# Substitutions in a nanobody against Na(+)-translocating NADH-quinone reductase subunit F

The target was Na(+)-translocating NADH-quinone reductase subunit F from Bacteroidia.

Target sequence: MSQKGKRLSGEELHELGIKWVYKHIKDEFEVLSVNIEFEKNPQIIARKDDDMYFIVVKTSTYPDLGSLSSMAAEEIITHADTHQAKILFAHVGVANANTENEAEMAFPEKDGQYYINYTGLSIEPNILMQP

Starting nanobody, numbered sequentially along the chain: EVQLVESGGGVVQPGGSLRLSCAASGFTISSYDLSWVRQAPGKGPEWVSWIESVTDSIFYADSVKGRFTISRDNSKNTLYLQMNSLRPEDTALYYCARDSDDGFNDSSGYSSQGTLVTVSS

A model of the two together, with the target as the first chain:
């Protein structure tokens, strides 16, 4: 049975955002590890100029950018401090590119085409503000 | 010997179109993830688009949404980038790159010399 056209799962969306960020940073940083587990942080551990970095990648669907809770942000910042690592955040948004219907753009599909909104690495987390 | 050779760059006015080609030899393009990357003067590289070998999934940077289309012709072993509605900020050296189909453990990626696109009035 074909799974083409099914909506991306949360885990698939997460991995897609990590792939996007990885491709953008792999020539600037020496990537040491990548963790695609959905509820773990950080997603990428990397080194640049003898500094260790924890890179947190969060991904949402159009029109939103990836975010995390204030509790999760505090936990990973503390974790990075414990390891004397610097921390960076990447916020990714994914849209379905197989449609011009704006409501359907919020539902990217497996094996489809995608528009990726990514504005680079930030020292500030995108905190989920809407309960 | 693996080779990627780009062509199709040039000088165009804003609103114009160009089609970039990346002819591959020494490997079969359908077996690898392939990318178009651009680098503007004084800036780092930006992944514009890529196509995955296994799934044929296509990714576009939001900055080129609705204007650029990646494609490949496996019979000619060639990757294309159709660029429409060009803007001055699209001015850059464009090159194609081959990645492993692993996605994260690509230690043997290969890229070409590139072709220059200048968008100016």
């Amino acid at each position: 049975m074909s799974q083409k056209g099914k909506r991306l799962s949360g885990e698939e969306l997460h991995e897609l955002g990590i792939k996007w960020v990885y491709k953008h940073i792999k020539d600037e940083f020496e990537v040491l590890s990548v963790n695609i587990e959905f509820e773990k942080n950080p997603q990428i551990i990397a080194r640049k100029d003898d500094d260790m970095y924890f890179i947190v990648v969060k991904t949402s669907t159009y029109p939103d950018l990836g975010s995390l809770s204030s509790m999760a942000a505090e936990e990973i910042i503390t974790h990075a401090d414990t390891h004397q690592a610097k921390i960076l955040f990447a916020h990714v948004g994914v849209a379905n590119a197989n449609t011009e219907n704006e409501a359907e753009m919020a539902f990217p599909e497996k094996d489809g085409q995608y528009y990726i909104n990514y504005t680079g690495l930030s020292i500030e987390p995108n905190i989920l503000m809407q309960p | 010997e693996v080779q990627l050779v780009e062509s199709g760059g040039g000088v165009v006015q804003p609103g114009g179109s160009l089609r970039l080609s990346c002819a591959a030899s020494g490997f079969t393009i359908s077996s690898y993830d392939l990318s178009w990357v651009r680098q503007a003067p004084g800036k780092g590289p930006e992944w514009v688009s890529w196509i995955e070998s296994v799934t044929d999934s296509i990714f576009y940077a939001d900055s080129v949404k609705g204007r650029f289309t990646i494609s490949r012709d496996n019979s000619k072993n060639t990757l294309y980038l159709q660029m429409n509605s060009l803007r001055p900020e699209d001015t850059a050296l464009y090159y194609c790159a081959r990645d492993s189909d692993d996605g994260f453990n690509d230690s043997s990626g290969y890229s070409s010399q590139g072709t220059l696109v200048t968008v100016s009035s």

All structures and outcomes here came from computed predictions, and none was measured.

## Round 1: E52D, S57K, G103A

The binder's Glu52 formed a salt bridge with target Lys19, its Ser57 rested against target Asp111, and its Gly103 grazed target Tyr22. With all three replaced, the variant was predicted to bind far worse, so the starting design remained the parent sequence.

Asp52 kept the salt bridge, and Ala103 also met target Lys19. Lys57 lay against target Lys110 and Tyr114, while binder positions 55 and 57 both lost touch with target Asp111. Placing two lysines together may have been costly, though no substitution was tested alone.

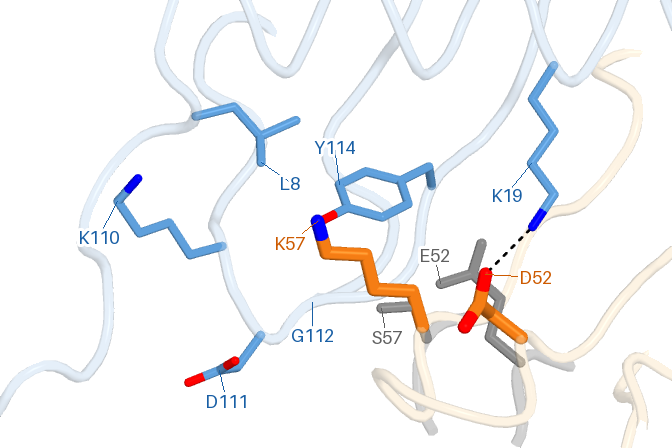
S57K and E52D, with old side chains in gray, new ones in orange, and target residues including Lys19, Lys110 and Asp111 in blue. Throughout, dashed lines are the polar contacts of just the one model drawn; the text counts only contacts that most of the models share.

## Round 2: T55K, S57G, F59W

Binder Thr55 and Ser57 both leaned on target Asp111, while binder Phe59 sat among target Leu16, Trp20, Tyr114 and Ile116. The variant came out behind the parent sequence in the prediction.

Trp59 kept those hydrophobic partners and added target Lys19, but Lys55 found no stable partner and Gly57 only brushed target Gly112. Losing the contacts with target Asp111 may have outweighed any gain from the larger ring, or the ring itself may have fitted less well.

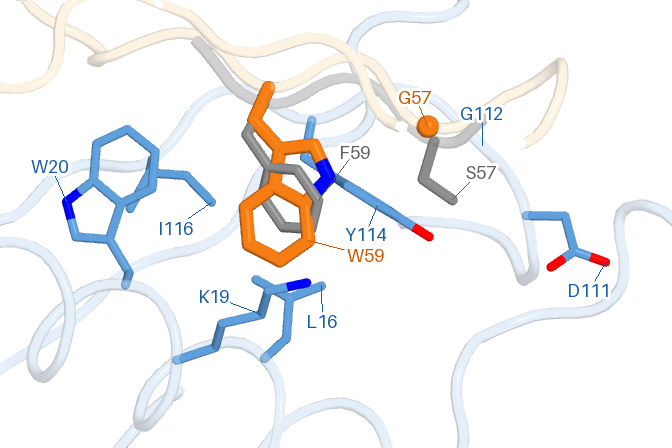
F59W and S57G, with target residues including Leu16, Trp20, Asp111 and Tyr114.

## Round 3: D101T, S108D

Neither Asp101 nor Ser108 of the binder had a lasting contact with the target. Replacing them was predicted to strengthen binding, and both substitutions entered the parent sequence.

Thr101 and Asp108 made no lasting contact either, so the contacts did not explain the gain. An indirect effect on the shape or charge distribution of the binder loop carrying Phe104 was one possibility.

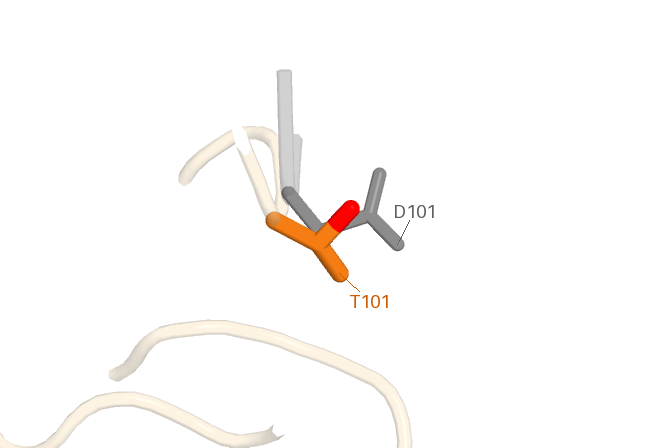
D101T, with no target residue near enough to be drawn.

## Round 4: G103P, N105S, S107E

In the new parent sequence, Gly103 and Ser107 had no consistent target partner, and Asn105 lightly touched target Tyr22. The three substitutions were predicted to leave binding about the same and were not kept.

Pro103 settled against target Lys19, Ser105 made a backbone hydrogen bond with target Tyr22, and Glu107 remained unengaged. The added contacts were perhaps worth little, or were offset by the limits proline places on backbone shape.

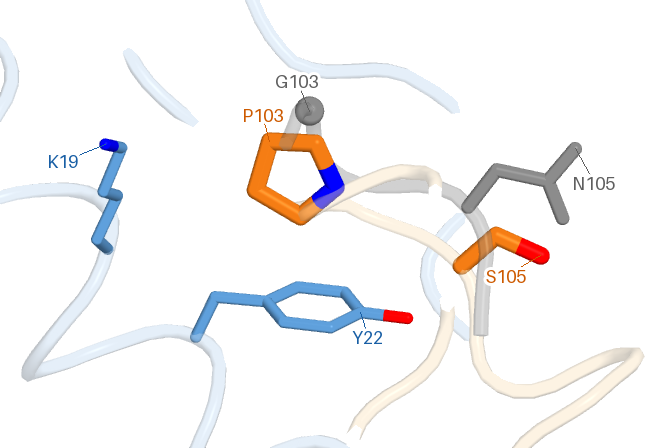
G103P and N105S beside target Lys19 and Tyr22.

## Round 5: G103V, G109S

Two binder glycines were replaced, neither of which held a regular contact with the target. This pair came out ahead in the prediction and was carried forward.

Val103 lay against both Lys19 and Lys23 of the target, and Ser109 skimmed target Lys26. Meanwhile, binder Trp50 lost contact with target Lys19, as did binder Asp106 its packing against target Lys26. Lysine has a long hydrocarbon stem, and valine plausibly benefited from covering two such stems a helical turn apart, whereas alanine and proline had reached only Lys19. A contribution from Ser109 could not be excluded.

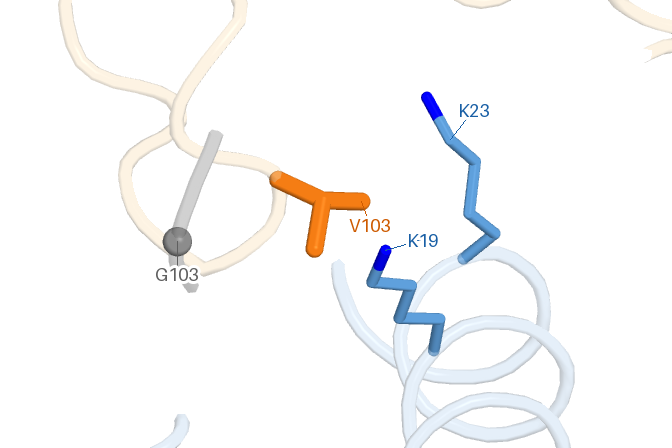
G103V with target Lys19 and Lys23, the old binder overlaid on the new pose.

## Round 6: W50Q, T55Y

The binder's Trp50 pressed against target Trp20 and Lys23, and its Thr55 against target Asp111. These substitutions were expected to hurt binding, and the parent sequence stood.

Gln50 hydrogen-bonded to target Lys23 but gave up target Trp20, while Tyr55 stayed on target Asp111. Among other shifts, binder Val103 lost target Lys23, and binder Asp106 came near the similarly charged target Asp27. A hydrogen bond was probably poor compensation for a broad aromatic surface, although the bulkier Tyr55 may have shared the cost.

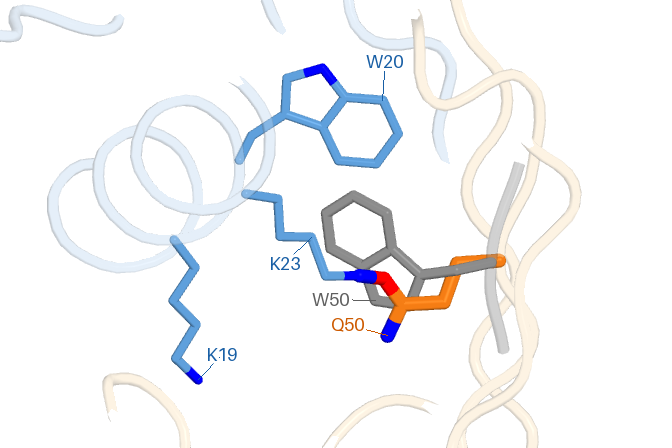
W50Q next to target Lys19, Trp20 and Lys23.

## Round 7: W50Y, V103E, F104D

Binder Trp50 touched target Trp20 and Lys23, and binder Val103 spanned target Lys19 and Lys23. Binder Phe104 nestled among target Ile18, Lys19, Tyr22, Val34 and Ile36, with a backbone hydrogen bond to Tyr22. Changing all three was predicted to weaken binding greatly relative to the parent sequence.

Tyr50 kept the old partners and added target Lys19, but Glu103 left the lysines for target Tyr22, and Asp104 had no stable contact. The likeliest cause was the emptied, largely hydrophobic patch, where a carboxylate would pay heavily for shedding water.

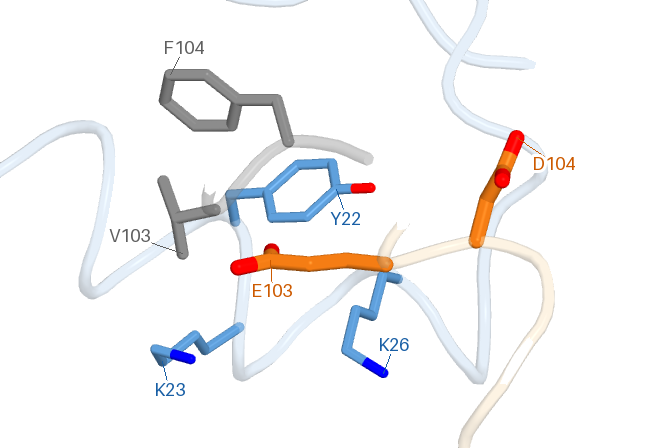
F104D and V103E with target Tyr22, Lys23 and Lys26, the old binder overlaid on the new pose.

## Round 8: T55H, S57K

Thr55 and Ser57, both small hydroxyl-bearing binder residues, lay against target Asp111. In the prediction, their replacements came out far behind the parent sequence.

His55 and Lys57 both still touched target Asp111, and Lys57 also reached target Tyr114, yet no salt bridge appeared. Elsewhere, binder Val103 lost target Lys23 and binder Asp106 approached target Asp27. Together with round 1, this suggested that a long cationic side chain fitted poorly at position 57, even beside an acid.

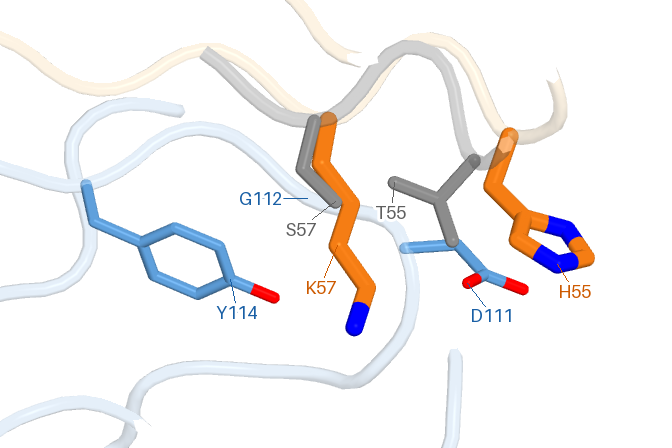
S57K and T55H with target Asp111, Gly112 and Tyr114.

## Round 9: S53A, N105D, D106P

On the binder, Ser53 had no persistent contact, Asn105 grazed target Tyr22, and Asp106 grazed target Tyr22 and Lys26. The combination was predicted to boost binding and became the parent sequence.

Ala53 and Asp105 held no steady contacts, and Pro106 only brushed target Tyr22, so direct contacts offered no explanation. Proline may have stiffened the loop. It also removed an acid that had approached target Asp27 in rounds 6 and 8, but neither effect was isolated.

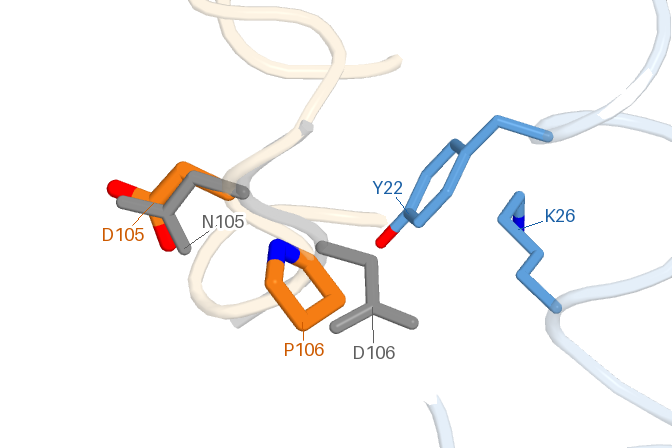
D106P and N105D near target Tyr22 and Lys26.

## Round 10: T55H, D99E

Binder Thr55 contacted target Asp111, and binder Asp99 formed a salt bridge with target Lys23. The variant was predicted to bind much worse than the parent sequence.

His55 and Glu99 preserved both interactions, and the only contact lost was between binder Ala61 and target Trp20. That hardly accounted for so large a drop. Glutamate's extra methylene might have strained the bridge, or histidine might have been too bulky, as it may also have been in round 8.

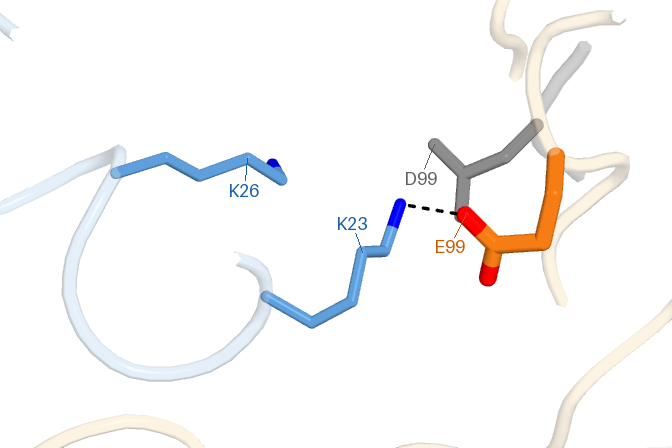
D99E with target Lys23 and Lys26.

## Round 11: T55N, D99E

The same binder residues were changed: Thr55, which lay on target Asp111, and Asp99, which paired with target Lys23. These substitutions were predicted to diminish binding sharply and were dropped.

Asn55 added a hydrogen bond to target Asp111, and Glu99 again held the salt bridge, so the contacts gave no reason for the loss. Suspicion fell on D99E, shared with round 10, but position 55 changed both times and might simply have preferred threonine.

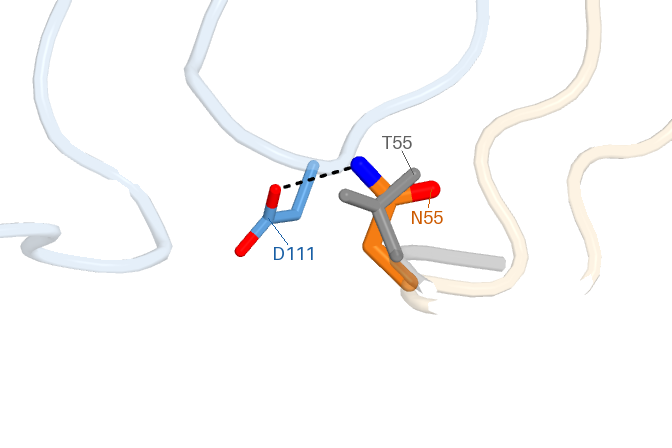
T55N beside target Asp111.

## Round 12: S35Q, P106I

The binder's Ser35 made glancing contact with target Lys23, as its Pro106 did with target Tyr22. Replacing them was expected to hurt binding badly, leaving the parent sequence unchanged.

Ile106 sat more fully against target Tyr22, while Gln35 still only grazed target Lys23. However, binder Trp47 lost target Lys26 and binder Phe104 lost target Lys19. The larger side chains may have displaced their neighbors, or the loop may have missed proline's rigidity.

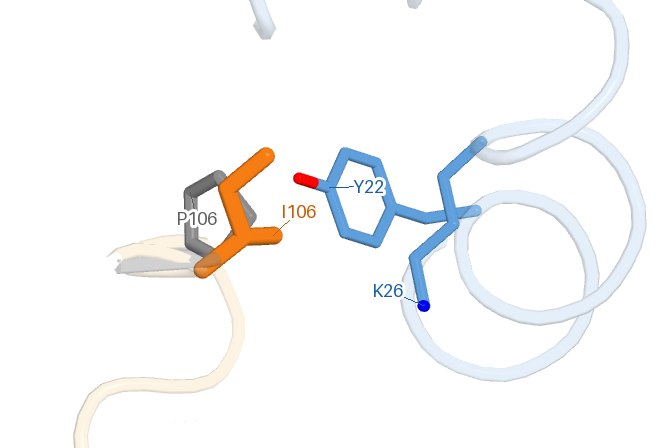
P106I with target Tyr22 and Lys26.

## Round 13: F59Y, F104E

Binder Phe59 occupied the patch formed by target Leu16, Trp20, Tyr114 and Ile116, and binder Phe104 the one around target Ile18, Tyr22, Val34 and Ile36. The prediction put this variant far behind the parent sequence.

Tyr59 retained the same partners, whereas Glu104 disengaged and binder Val103 lost target Lys23. As in round 7, an acid seemed unable to replace the ring at position 104. Any cost of burying the Tyr59 hydroxyl could not be separated from that.

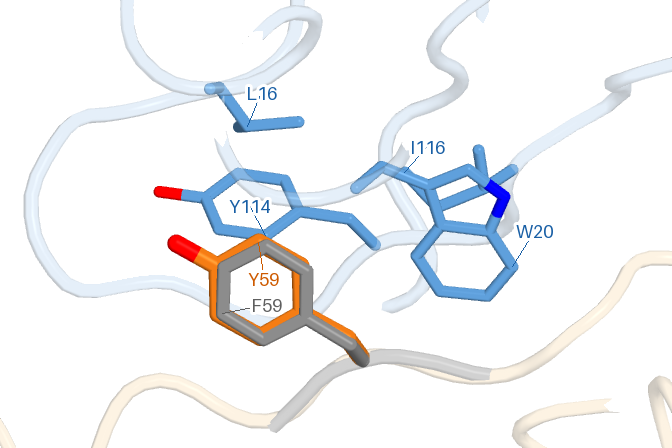
F59Y among target Leu16, Trp20, Tyr114 and Ile116.

## Round 14: I58F, F59L

Binder Ile58 made backbone-to-backbone hydrogen bonds with target Gly112 and Tyr114 and leaned on target Gln113. Its neighbor Phe59 filled the patch around target Trp20. Binding was predicted to weaken greatly, and neither substitution was kept.

Phe58 and Leu59 retained all the partners of the old residues, leaving the loss unexplained by contacts alone. Leucine may have filled the patch less completely than a flat ring, and losing the beta-branched isoleucine may have loosened the strand pairing.

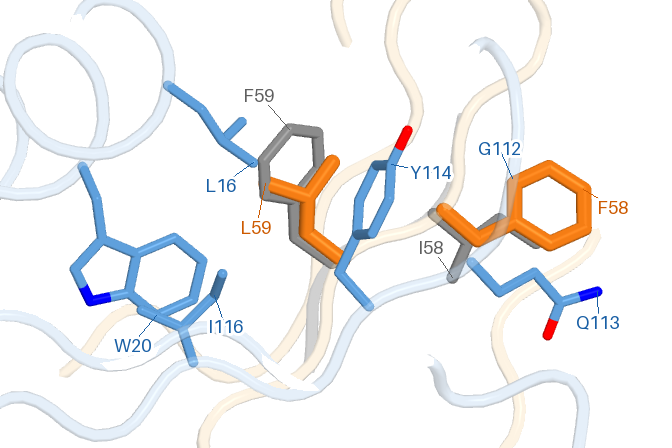
F59L and I58F, with target residues including Trp20, Gln113, Tyr114 and Ile116.

## Round 15: F59V, D99R, F104M

The binder's Phe59 and Phe104 covered the two hydrophobic patches, and its Asp99 bridged to target Lys23. This variant was predicted to bind far worse than the parent sequence.

It could not be placed reliably on the target, so no new contacts could be assigned. Removing both rings while turning a lysine's acidic partner positive probably took away too much at once.

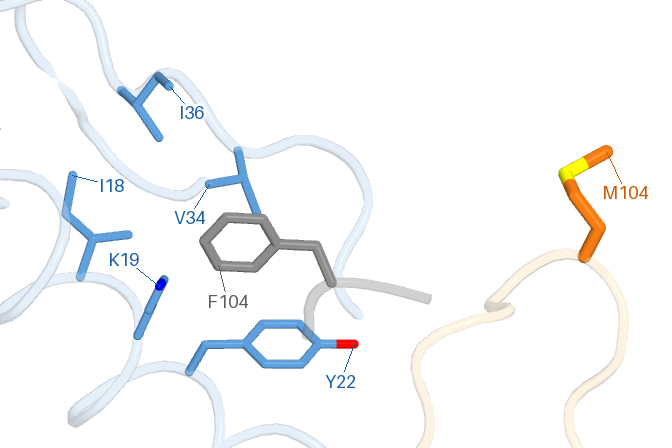
F104M with target Ile18, Lys19, Tyr22, Val34 and Ile36, the variant overlaid on the earlier design's pose.

## Round 16: D99N, F104T

Binder Asp99 supplied the countercharge to target Lys23, and binder Phe104 contacted target Ile18, Lys19, Tyr22, Val34 and Ile36. The two substitutions were predicted to diminish binding severely and were discarded.

Neutral Asn99 merely skimmed target Lys23 and Lys26, Thr104 had no stable contact, and binder Val103 lost target Lys23. The missing salt bridge and the vacated patch were both plausible causes.

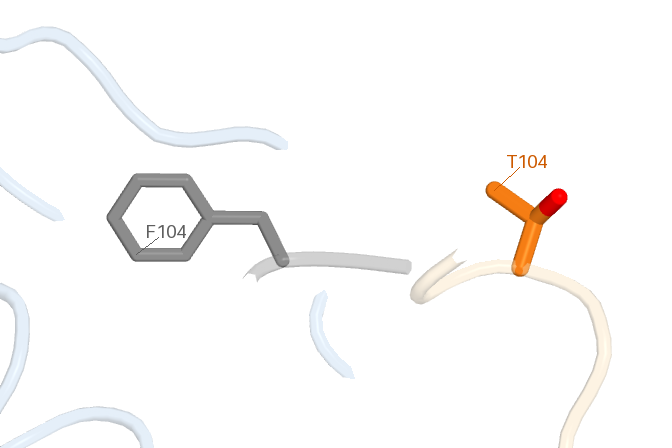
F104T, the old binder overlaid on the new pose, with no target residue near enough to be drawn.

## The best design and what the target favored

The parent sequence from round 9 was the best overall. It carried D101T and S108D from round 3, G103V and G109S from round 5, and S53A, N105D and D106P. It was predicted to bind far better than the starting design, with a confidently modelled interface.

Final sequence: EVQLVESGGGVVQPGGSLRLSCAASGFTISSYDLSWVRQAPGKGPEWVSWIEAVTDSIFYADSVKGRFTISRDNSKNTLYLQMNSLRPEDTALYYCARDSTDVFDPSDSYSSQGTLVTVSS

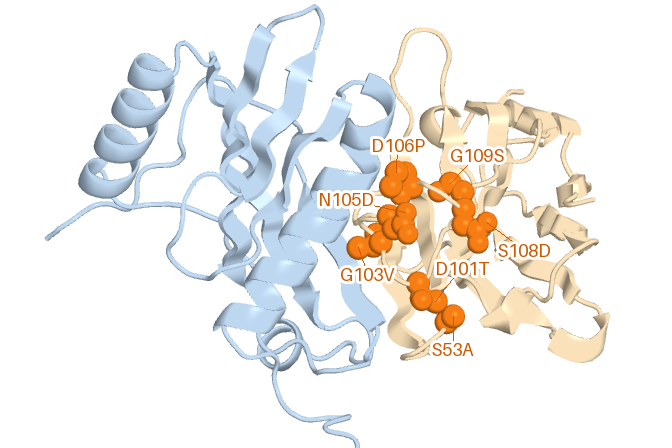
The final complex, with the target in pale blue, the binder in pale orange, and side chains that differ from the start as orange spheres.

The predictions favored preserving the original core. Binder Ile58, Tyr60 and Asp62 paired backbone to backbone with target Gly112, Tyr114 and Ile116, while binder Trp47 and Trp50 lay along the target helix around Lys23. Phenylalanine was preferred at binder position 59, against target Leu16, Trp20, Tyr114 and Ile116, and at position 104, against target Ile18, Tyr22, Val34 and Ile36. Target Lys19 and Lys23 were best served by salt bridges from binder Glu52 and Asp99, with a compact hydrophobic residue, Val103, touching both. Beside target Asp111, the small, polar Thr55 and Ser57 of the binder fared best.

The predictions disfavored variants with acidic or small polar residues at binder position 104, lysine at 57, larger residues at 55, or a change of length or charge at 99, although each came with other substitutions. The predicted gains all came from changing residues that had little or no target contact, mostly in the loop around binder Phe104.